Designing an antibody Fv against a biphenyl dioxygenase ferredoxin

The target is the ferredoxin subunit of biphenyl dioxygenase from Actinomycetaceae.

Target sequence (residues named without a prefix): MPEYFACTVDEVAPGDVHAVGIDIPGKPLPLAVALVHAETGNWFAVDNRCSHGRFKLAEGYVDGETLECTRHGSAFDLHTGQPLNPPASAPVKTYQVRVDGDDVYITVN

Starting Fv (heavy chain H: and light chain L:, each numbered sequentially): VH: EVQLVQSGAEVKKPGSSVKVSCKASGYTLTGLRIHWVRQAPGQGLEWIGEIFLELGRTKYNQKFKDRATLTVDKSTSTAYMELSSLRSEDTAVYYCARLPSGKSSEGLRVWGQGTLVTVSS VL: DIQMTQSPSSVSASVGDRVTITCKASQSISSWFAWYQQKPGKSPKLLIYKANNLASGVPSRFSDSGSGTDFTLTISSLQPEDFATYFCQQYYLAPWTFGGGTKVEIK

In silico complex, binder last:
């Protein structure tokens, strides 16, 4: 599965989320990813759109290893993408994250 | 452009509470966070905590956790900081401040004018 | 908590002087670091953010160097409007913490 450079580790402080566009060969637009650096030290990547496709999760609130959407008020488990509360009923797509030295990579399927 | 306007100066007795307001003028931006910082006369700056305006989520400096309460009235785009069990060492100018678009990378660019709270017996 | 140790506590200087102020973090904060200027009776004003980025409207005589733990603010040629107190700040981890301040005074 292809792996893409997302950012360097110093671009996202612990407890923050950053919007990243990933250029996929053959696609007209970059893949929109919300990249999270949790206060725990773990990194997570999810689709930047809330499960209904309109709102950007990178504008949300990180709490522990969860990310809360501002428009719908639903939080998501960053390990699984599963919604933790309504109104969201479907998971958000997650991407595997690998940190190599100062570089952060994601795997896109 | 968003501006932050704070409530006026207050004089309080020890043991009482104070509630300072911080109104964000302009339209509310997604991801807006309000930070509260105080400065005792002739002293440095001390971070009290933050509130995420859209959701009301808070983080506190542990020093203030038992006495400070950050709230928001989303309908008026107004954040509030309440400090209880006041002591003379709580005499300070209290500031609200924010990040321009909710991103921490840019530091605290916009500050309210400050609210002097004087605690004296 | 991350302690920010700022020095000196004051500088007596003349217009045209080069002024340097240092700030040391008790642990690495990468580049999540800012400098603020404060004049008497006024709110702090952001000068530099993310260590090396000059805030909009701030004159180019202000610069910063460093990353990790050791940071230096430089004013290359001090102007009359630069007499103020300067604060460093980390915003890597909560609680956010500030240096003790450096008062730059006219000699």
């Amino acid at each position: 599965m292809p792996e893409y450079f997302a950012c360097t580790v110093d671009e996202v402080a612990p407890g923050d989320v950053h919007a990243v566009g990933i250029d996929i060969p053959g696609k007209p637009l970059p893949l929109a990813v919300a990249l999270v650096h949790a206060e725990t030290g773990n990194w997570f990547a999810v689709d930047n759109r809330c499960s209904h496709g309109r709102f950007k999760l990178a504008e949300g609130y990180v709490d522990g290893e969860t990310l809360e959407c501002t428009r719908h008020g639903s939080a998501f488990d960053l390990h699984t993408g599963q919604p933790l509360n309504p109104p969201a009923s479907a998971p958000v797509k997650t991407y595997q994250v690998r940190v190599d030295g100062d570089d952060v990579y994601i795997t896109v399927n | 452009e968003v501006q932050l306007v704070q409530s006026g100066a207050e004089v309080k007795k020890p043991g009482s509470s104070v509630k300072v307001s911080c109104k964000a003028s302009g339209y509310t931006l997604t991801g807006l966070r309000i930070h509260w910082v105080r400065q005792a006369p002739g002293q440095g700056l001390e971070w009290i905590g933050e509130i995420f305006l859209e959701l009301g989520r808070t983080k506190y400096n542990q020093k203030f956790k038992d006495r400070a309460t950050l709230t928001v009235d989303k309908s008026t785009s107004t954040a509030y900081m309440e400090l209880s069990s006041l002591r003379s060492e709580d005499t300070a100018v209290y500031y609200c401040a924010r990040l321009p678009s909710g991103k921490s990378s840019e530091g605290l660019r916009v500050w309210g004018q400050g609210t002097l709270v004087t605690v004296s017996s | 908590d991350i302690q920010m140790t700022q020095s000196p506590s004051s500088v007596s200087a003349s217009v045209g002087d080069r002024v340097t102020i240092t700030c040391k973090a008790s642990q690495s904060i990468s580049s999540w670091f800012a400098w603020y200027q404060q004049k008497p009776g006024k709110s702090p004003k952001l000068l530099i953010y993310k260590a090396n980025n000059l805030a909009s409207g701030v004159p180019s005589r202000f610069s910063d160097s460093g990353s990790g733990t050791d940071f230096t603010l430089t004013i290359s040629s001090l102007q009359p409007e630069d007499f103020a107190t300067y604060f460093c700040q980390q915003y890597y981890l909560a609680p956010w913490t500030f240096g003790g301040g450096t008062k730059v005074e006219i000699k």

Every structure and binding outcome here is computed, not measured.

What happens when H:T58A/H:S104N changes CDR-H2 and CDR-H3 together? The mutant scores above the starting design and becomes the current lead. Either residue at H:58 only grazes Y61, while H:N104 keeps a hydrogen bond to D16, now through its backbone. H:K59 gains contact with Y61 and a hydrogen bond to the V62 backbone, H:K103 bonds to the V17 backbone, and L:L93 leaves P14. The benefit may be indirect, and neither substitution can claim it alone.

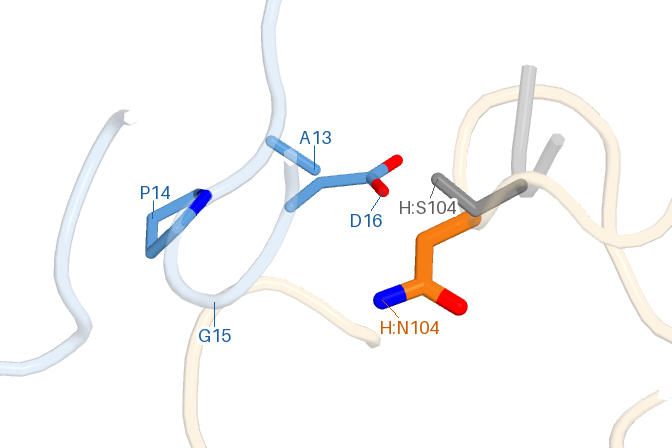
H:S104N beside A13, P14, G15 and D16, with the old side chain gray, the new one orange and target residues blue. Here and below, any dashes link polar atoms that lie close in one sampled model; the discussion ignores those that don't recur across predictions.

How does a larger ring fare in CDR-H2, with H:F52W? It comes out behind in the prediction. Phenylalanine lies against Y61 and T70, whereas tryptophan keeps only Y61. CDR-H3 also loses its hydrogen bonds from H:K103 to the target backbone at V17 and A58, and from H:N104 to D16. H:E54 gains a salt bridge to R71 and L:W32 a bond to the D10 backbone, but these apparently cannot offset a poorer fit.

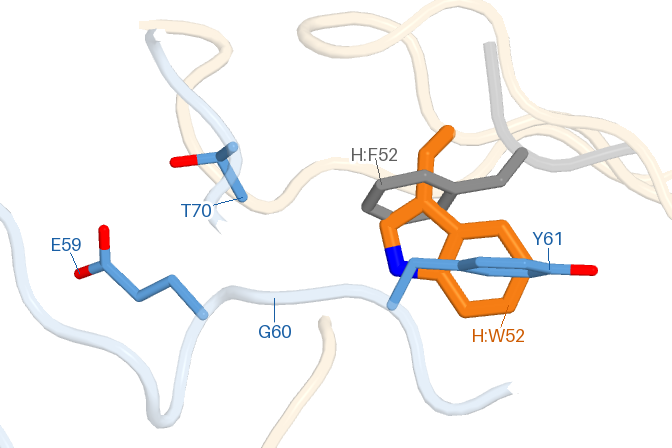
H:F52W beside E59, G60, Y61 and T70.

What about a branched aliphatic side chain there, H:F52I? This scores far below the current lead. No reliable bound structure emerges, so there are no new contacts to inspect. A reasonable inference is that isoleucine cannot supply the flat face that phenylalanine offers Y61 and T70.

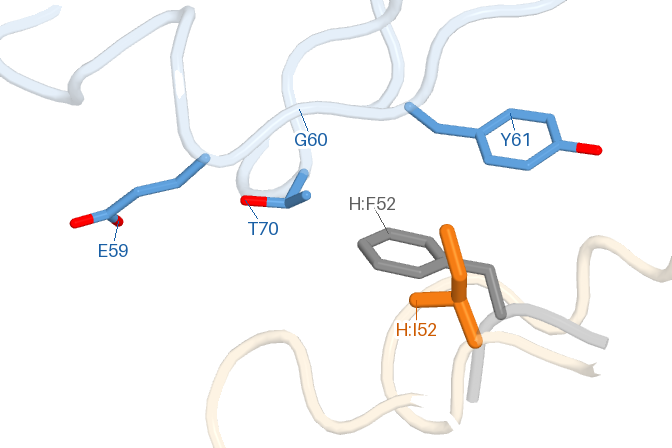
H:F52I beside E59, G60, Y61 and T70.

In CDR-L1, what comes of exchanging one aromatic for another, L:W32Y? The substitution is predicted to be damaging. Tryptophan spreads across D10, V12, A13 and P14; tyrosine rests on A13 and hydrogen-bonds to D16. The binder shifts, bringing L:L93 back to P14 but breaking the CDR-H3 bonds to D16, V17 and A58. The broader indole probably covers this stretch better.

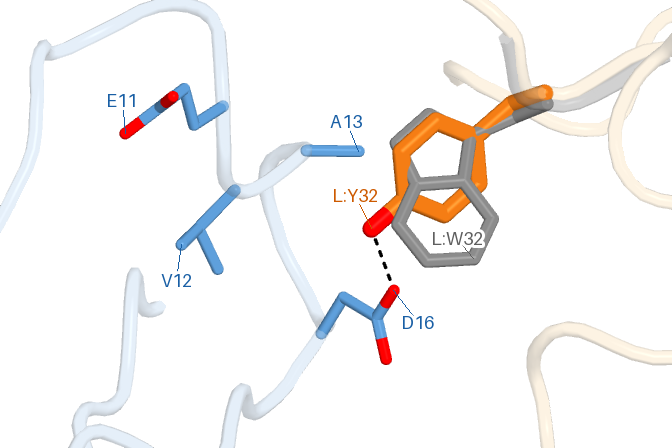
L:W32Y with E11, V12, A13 and D16, the old binder laid onto the new pose.

What does added bulk do in CDR-L3, with L:A94Y? The mutant scores below the current lead. Alanine hardly reaches E39, while tyrosine settles against it, and H:R33 gains a hydrogen bond to the G15 backbone. These added contacts do not explain the decline.

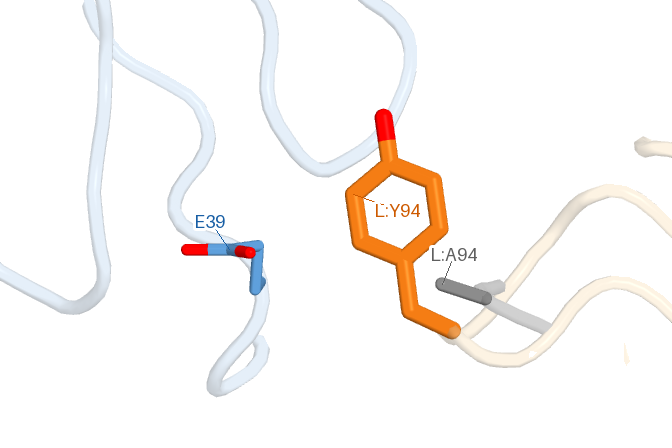
L:A94Y beside E39.

Suppose H:R33I/L:K50D removes a positive charge from CDR-H1 and reverses one in CDR-L2: what follows? The pair falls behind in the prediction. H:33 trades a marginal contact with D16 for one with Y61, and L:50 loses its hydrogen bond to the D10 backbone. Elsewhere H:E50 bonds to Y61, H:R57 leans on E68 and H:K59 meets D63. An aspartate near the acidic D10 is a plausible liability, although its effect is not isolated.

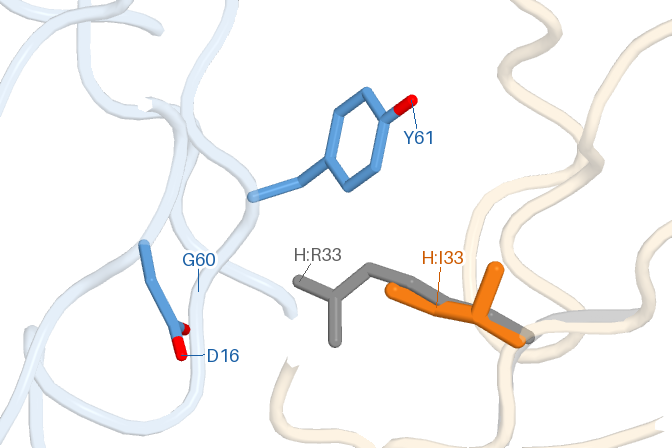
H:R33I beside D16, G60 and Y61.

And if arginines in CDR-H1 and CDR-H2 give way to uncharged residues, in H:R33Y/H:R57I? This is predicted to be damaging. Both new side chains lie against Y61, but the salt bridge from H:R57 to E68 disappears, as do the CDR-H3 bonds to D16, V17 and A58. L:L93 regains P14. Losing a charge partner for this acidic surface may be part of the cost.

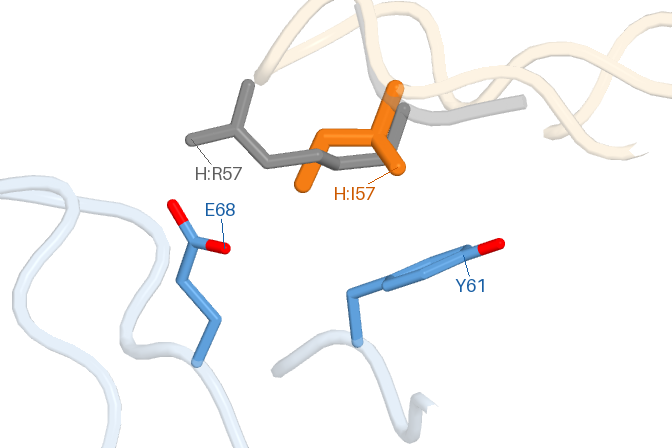
H:R57I beside Y61 and E68.

How does the design respond when leucines in CDR-H2 and CDR-L3 become their isomer, in H:L55I/L:L93I? It scores below the current lead. H:I55 still touches E68 and T70, and L:93 merely moves its faint contact from E39 to P14. H:R57, L:W32 and L:Y92 gain contacts with E68, D10 and A13 respectively, while the same CDR-H3 bonds are lost. Branching nearer the backbone may nudge the loops, but the local contacts offer no clear cause.

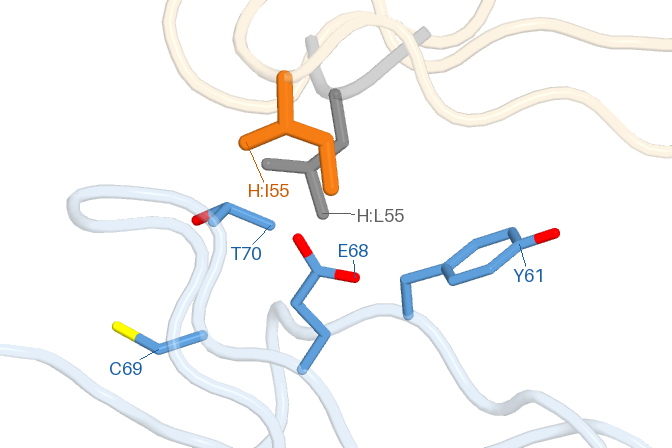
H:L55I beside Y61, E68, C69 and T70.

What of a polar ring at that CDR-H2 position, H:L55H? It comes out far behind in the prediction. Leucine nestles against E68 and T70, while the histidine mutant cannot be placed on the target with confidence. Together with the isoleucine result, this suggests that the site suits both the nonpolar character of leucine and, less certainly, its shape.

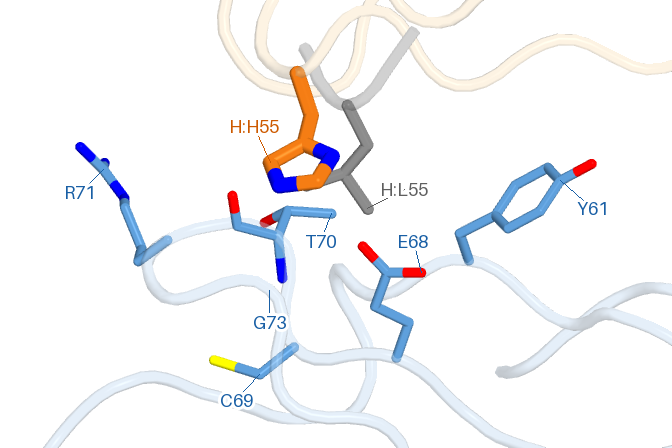
H:L55H with Y61, E68, C69, T70, R71 and G73.

What results from adding a hydroxyl in CDR-H2 and an acid in CDR-L1, H:F52Y/L:S30D? The combination is predicted to be severely damaging, and it yields no dependable complex. Beforehand, H:F52 touches Y61 and T70, and L:S30 has no steady partner. The hydroxyl could crowd a site that also disfavors tryptophan and isoleucine, or the aspartate could be repelled near D10. This mutant cannot separate the two.

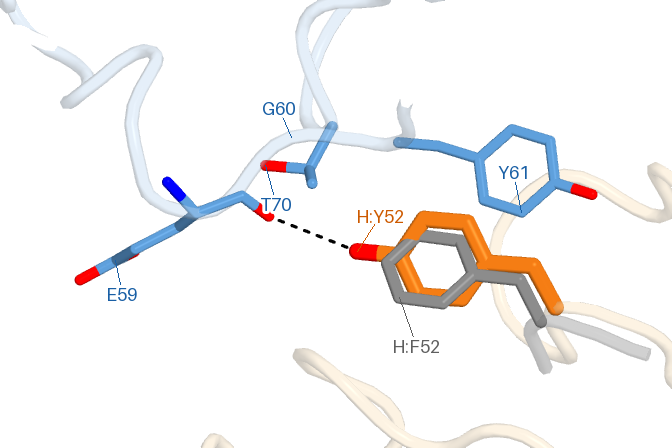
H:F52Y beside E59, G60, Y61 and T70.

Where does H:T30G/L:Y92W land, trimming CDR-H1 while enlarging a ring in CDR-L3? It comes out ahead in the prediction, and both substitutions join the current lead. H:30 gives up a glancing contact with E59. Where tyrosine meets only P14, L:W92 covers A13, P14 and H37, and L:S30 and L:S31 now hydrogen-bond to D10. The wider ring is the likelier contributor, though it is not tested alone. The H:K103 bonds and the H:N104 backbone bond vanish here too, so their loss need not spoil a design.

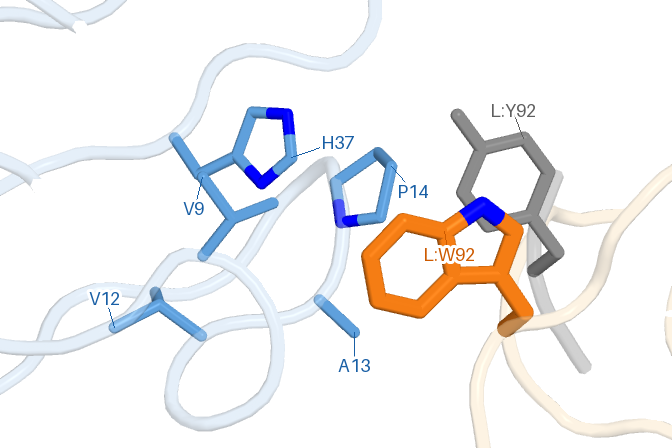
L:Y92W with V9, V12, A13, P14 and H37.

How does an aromatic compare with lysine in CDR-H2, in H:K59Y? The mutant scores far below the current lead, with no trustworthy bound arrangement. Lysine forms a salt bridge with E39, lies along Y61 and hydrogen-bonds to the V62 backbone. A rigid, neutral ring presumably cannot do the work of a flexible chain with a charged tip.

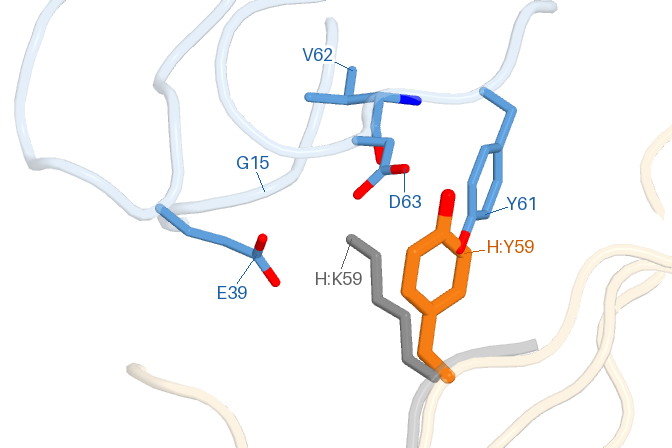
H:K59Y with G15, E39, Y61, V62 and D63, the mutant laid onto the earlier design's pose.

What is the effect of shortening an acid in CDR-H3, H:E106D? It is predicted to be tolerated, scoring about level with the current lead, and is not carried forward. Neither side chain holds a steady contact with the target, which probably accounts for the indifference.

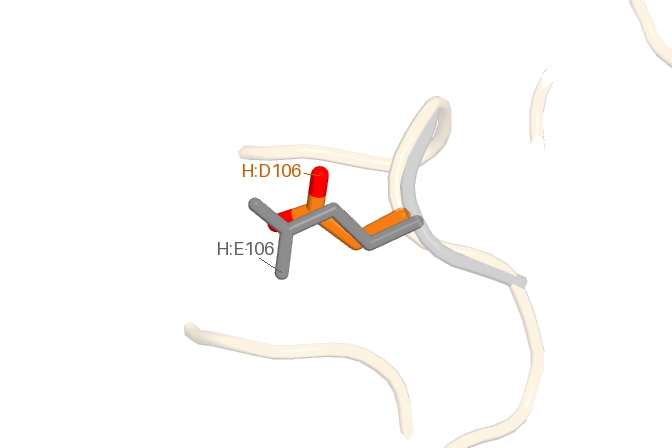
H:E106D, with no target residue close enough to be drawn.

With L:W92 now in place, how does L:W32Y fare? It again comes out behind in the prediction. Tryptophan bonds to the D10 backbone and lies over V12 and A13. Tyrosine still touches V12 and A13, and bonds to D16 and to the E11 and A13 backbones, but the binder shifts. H:R57 gains a salt bridge to D63 and CDR-H3 bonds to E59 and D16, while H:F52 leaves G60, and H:E54 and H:L55 leave T70. The new polar contacts seem not to repay the disturbed CDR-H2 packing.

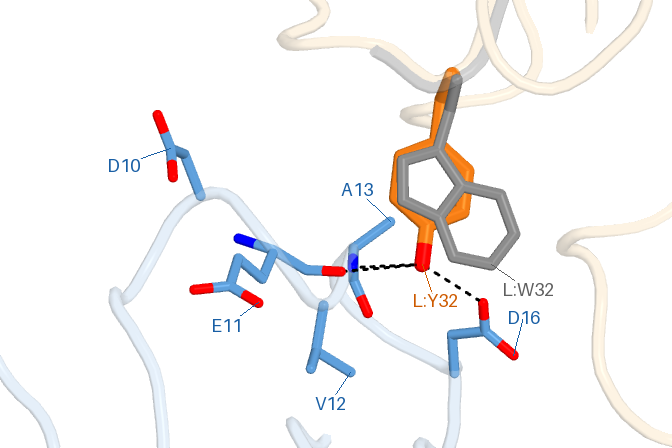
L:W32Y with D10, E11, V12, A13 and D16, the old binder laid onto the new pose.

What if H:N104S/L:W92Y restores starting residues in CDR-H3 and CDR-L3? This mutant scores far below the current lead. Either residue at H:104 hydrogen-bonds to D16, but L:Y92 keeps only P14, losing A13 and H37. That strengthens the case for tryptophan, without excluding a contribution from asparagine.

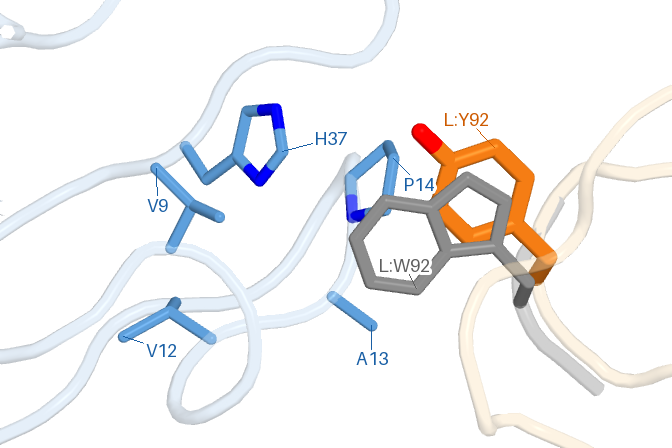
L:W92Y with V9, V12, A13, P14 and H37.

What does a ring do in place of a CDR-L1 serine, L:S30Y? It is predicted to be advantageous and enters the current lead. Serine hydrogen-bonds to D10, whereas tyrosine lies against V9, D10 and D102 and bonds to D102. L:W32 adds a bond to D10 and L:W92 reaches V9, although H:F52 loses G60. The gain belongs to this single substitution, probably because it extends the covered surface while retaining a hydroxyl for an acidic partner.

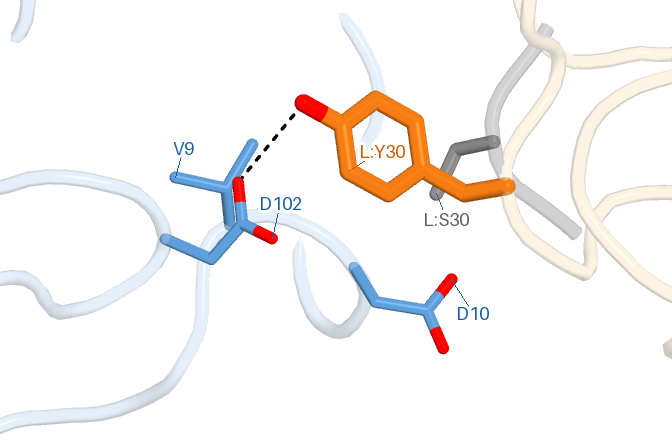
L:S30Y beside V9, D10 and D102.

The best design overall carries H:T30G/H:T58A/H:S104N/L:S30Y/L:Y92W. It scores far above the start, and its interface is predicted with confidence.

Final Fv: VH: EVQLVQSGAEVKKPGSSVKVSCKASGYTLGGLRIHWVRQAPGQGLEWIGEIFLELGRAKYNQKFKDRATLTVDKSTSTAYMELSSLRSEDTAVYYCARLPSGKNSEGLRVWGQGTLVTVSS VL: DIQMTQSPSSVSASVGDRVTITCKASQSIYSWFAWYQQKPGKSPKLLIYKANNLASGVPSRFSDSGSGTDFTLTISSLQPEDFATYFCQQYWLAPWTFGGGTKVEIK

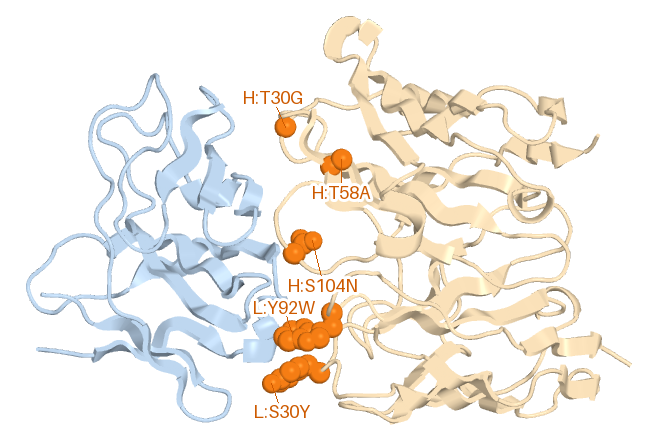
The whole final complex, with the target pale blue, the binder pale orange and side chains that differ from the start as orange spheres.

What, then, does this target want from a binder? On the light chain, the predictions favor broad aromatics over the stretch from V9 to P14: tyrosine at L:30 reaching D102, tryptophan at L:32 over V12 and A13, and tryptophan at L:92 extending to H37. Around D10 they favor hydrogen-bond donors and positive charge, supplied by L:S31, L:W32 and L:K50. On the heavy chain, they favor phenylalanine at H:52 against Y61 and T70, leucine at H:55 against E68 and T70, and the basic H:R57 and H:K59 paired with E68 and E39.

The predictions disfavor replacing H:F52 or H:K59, shrinking L:W32 to tyrosine, and placing histidine at H:55 or tyrosine at L:94. Less certainly, since the evidence comes from paired substitutions, they also disfavor adding acids near D10 or removing the arginines at H:33 and H:57.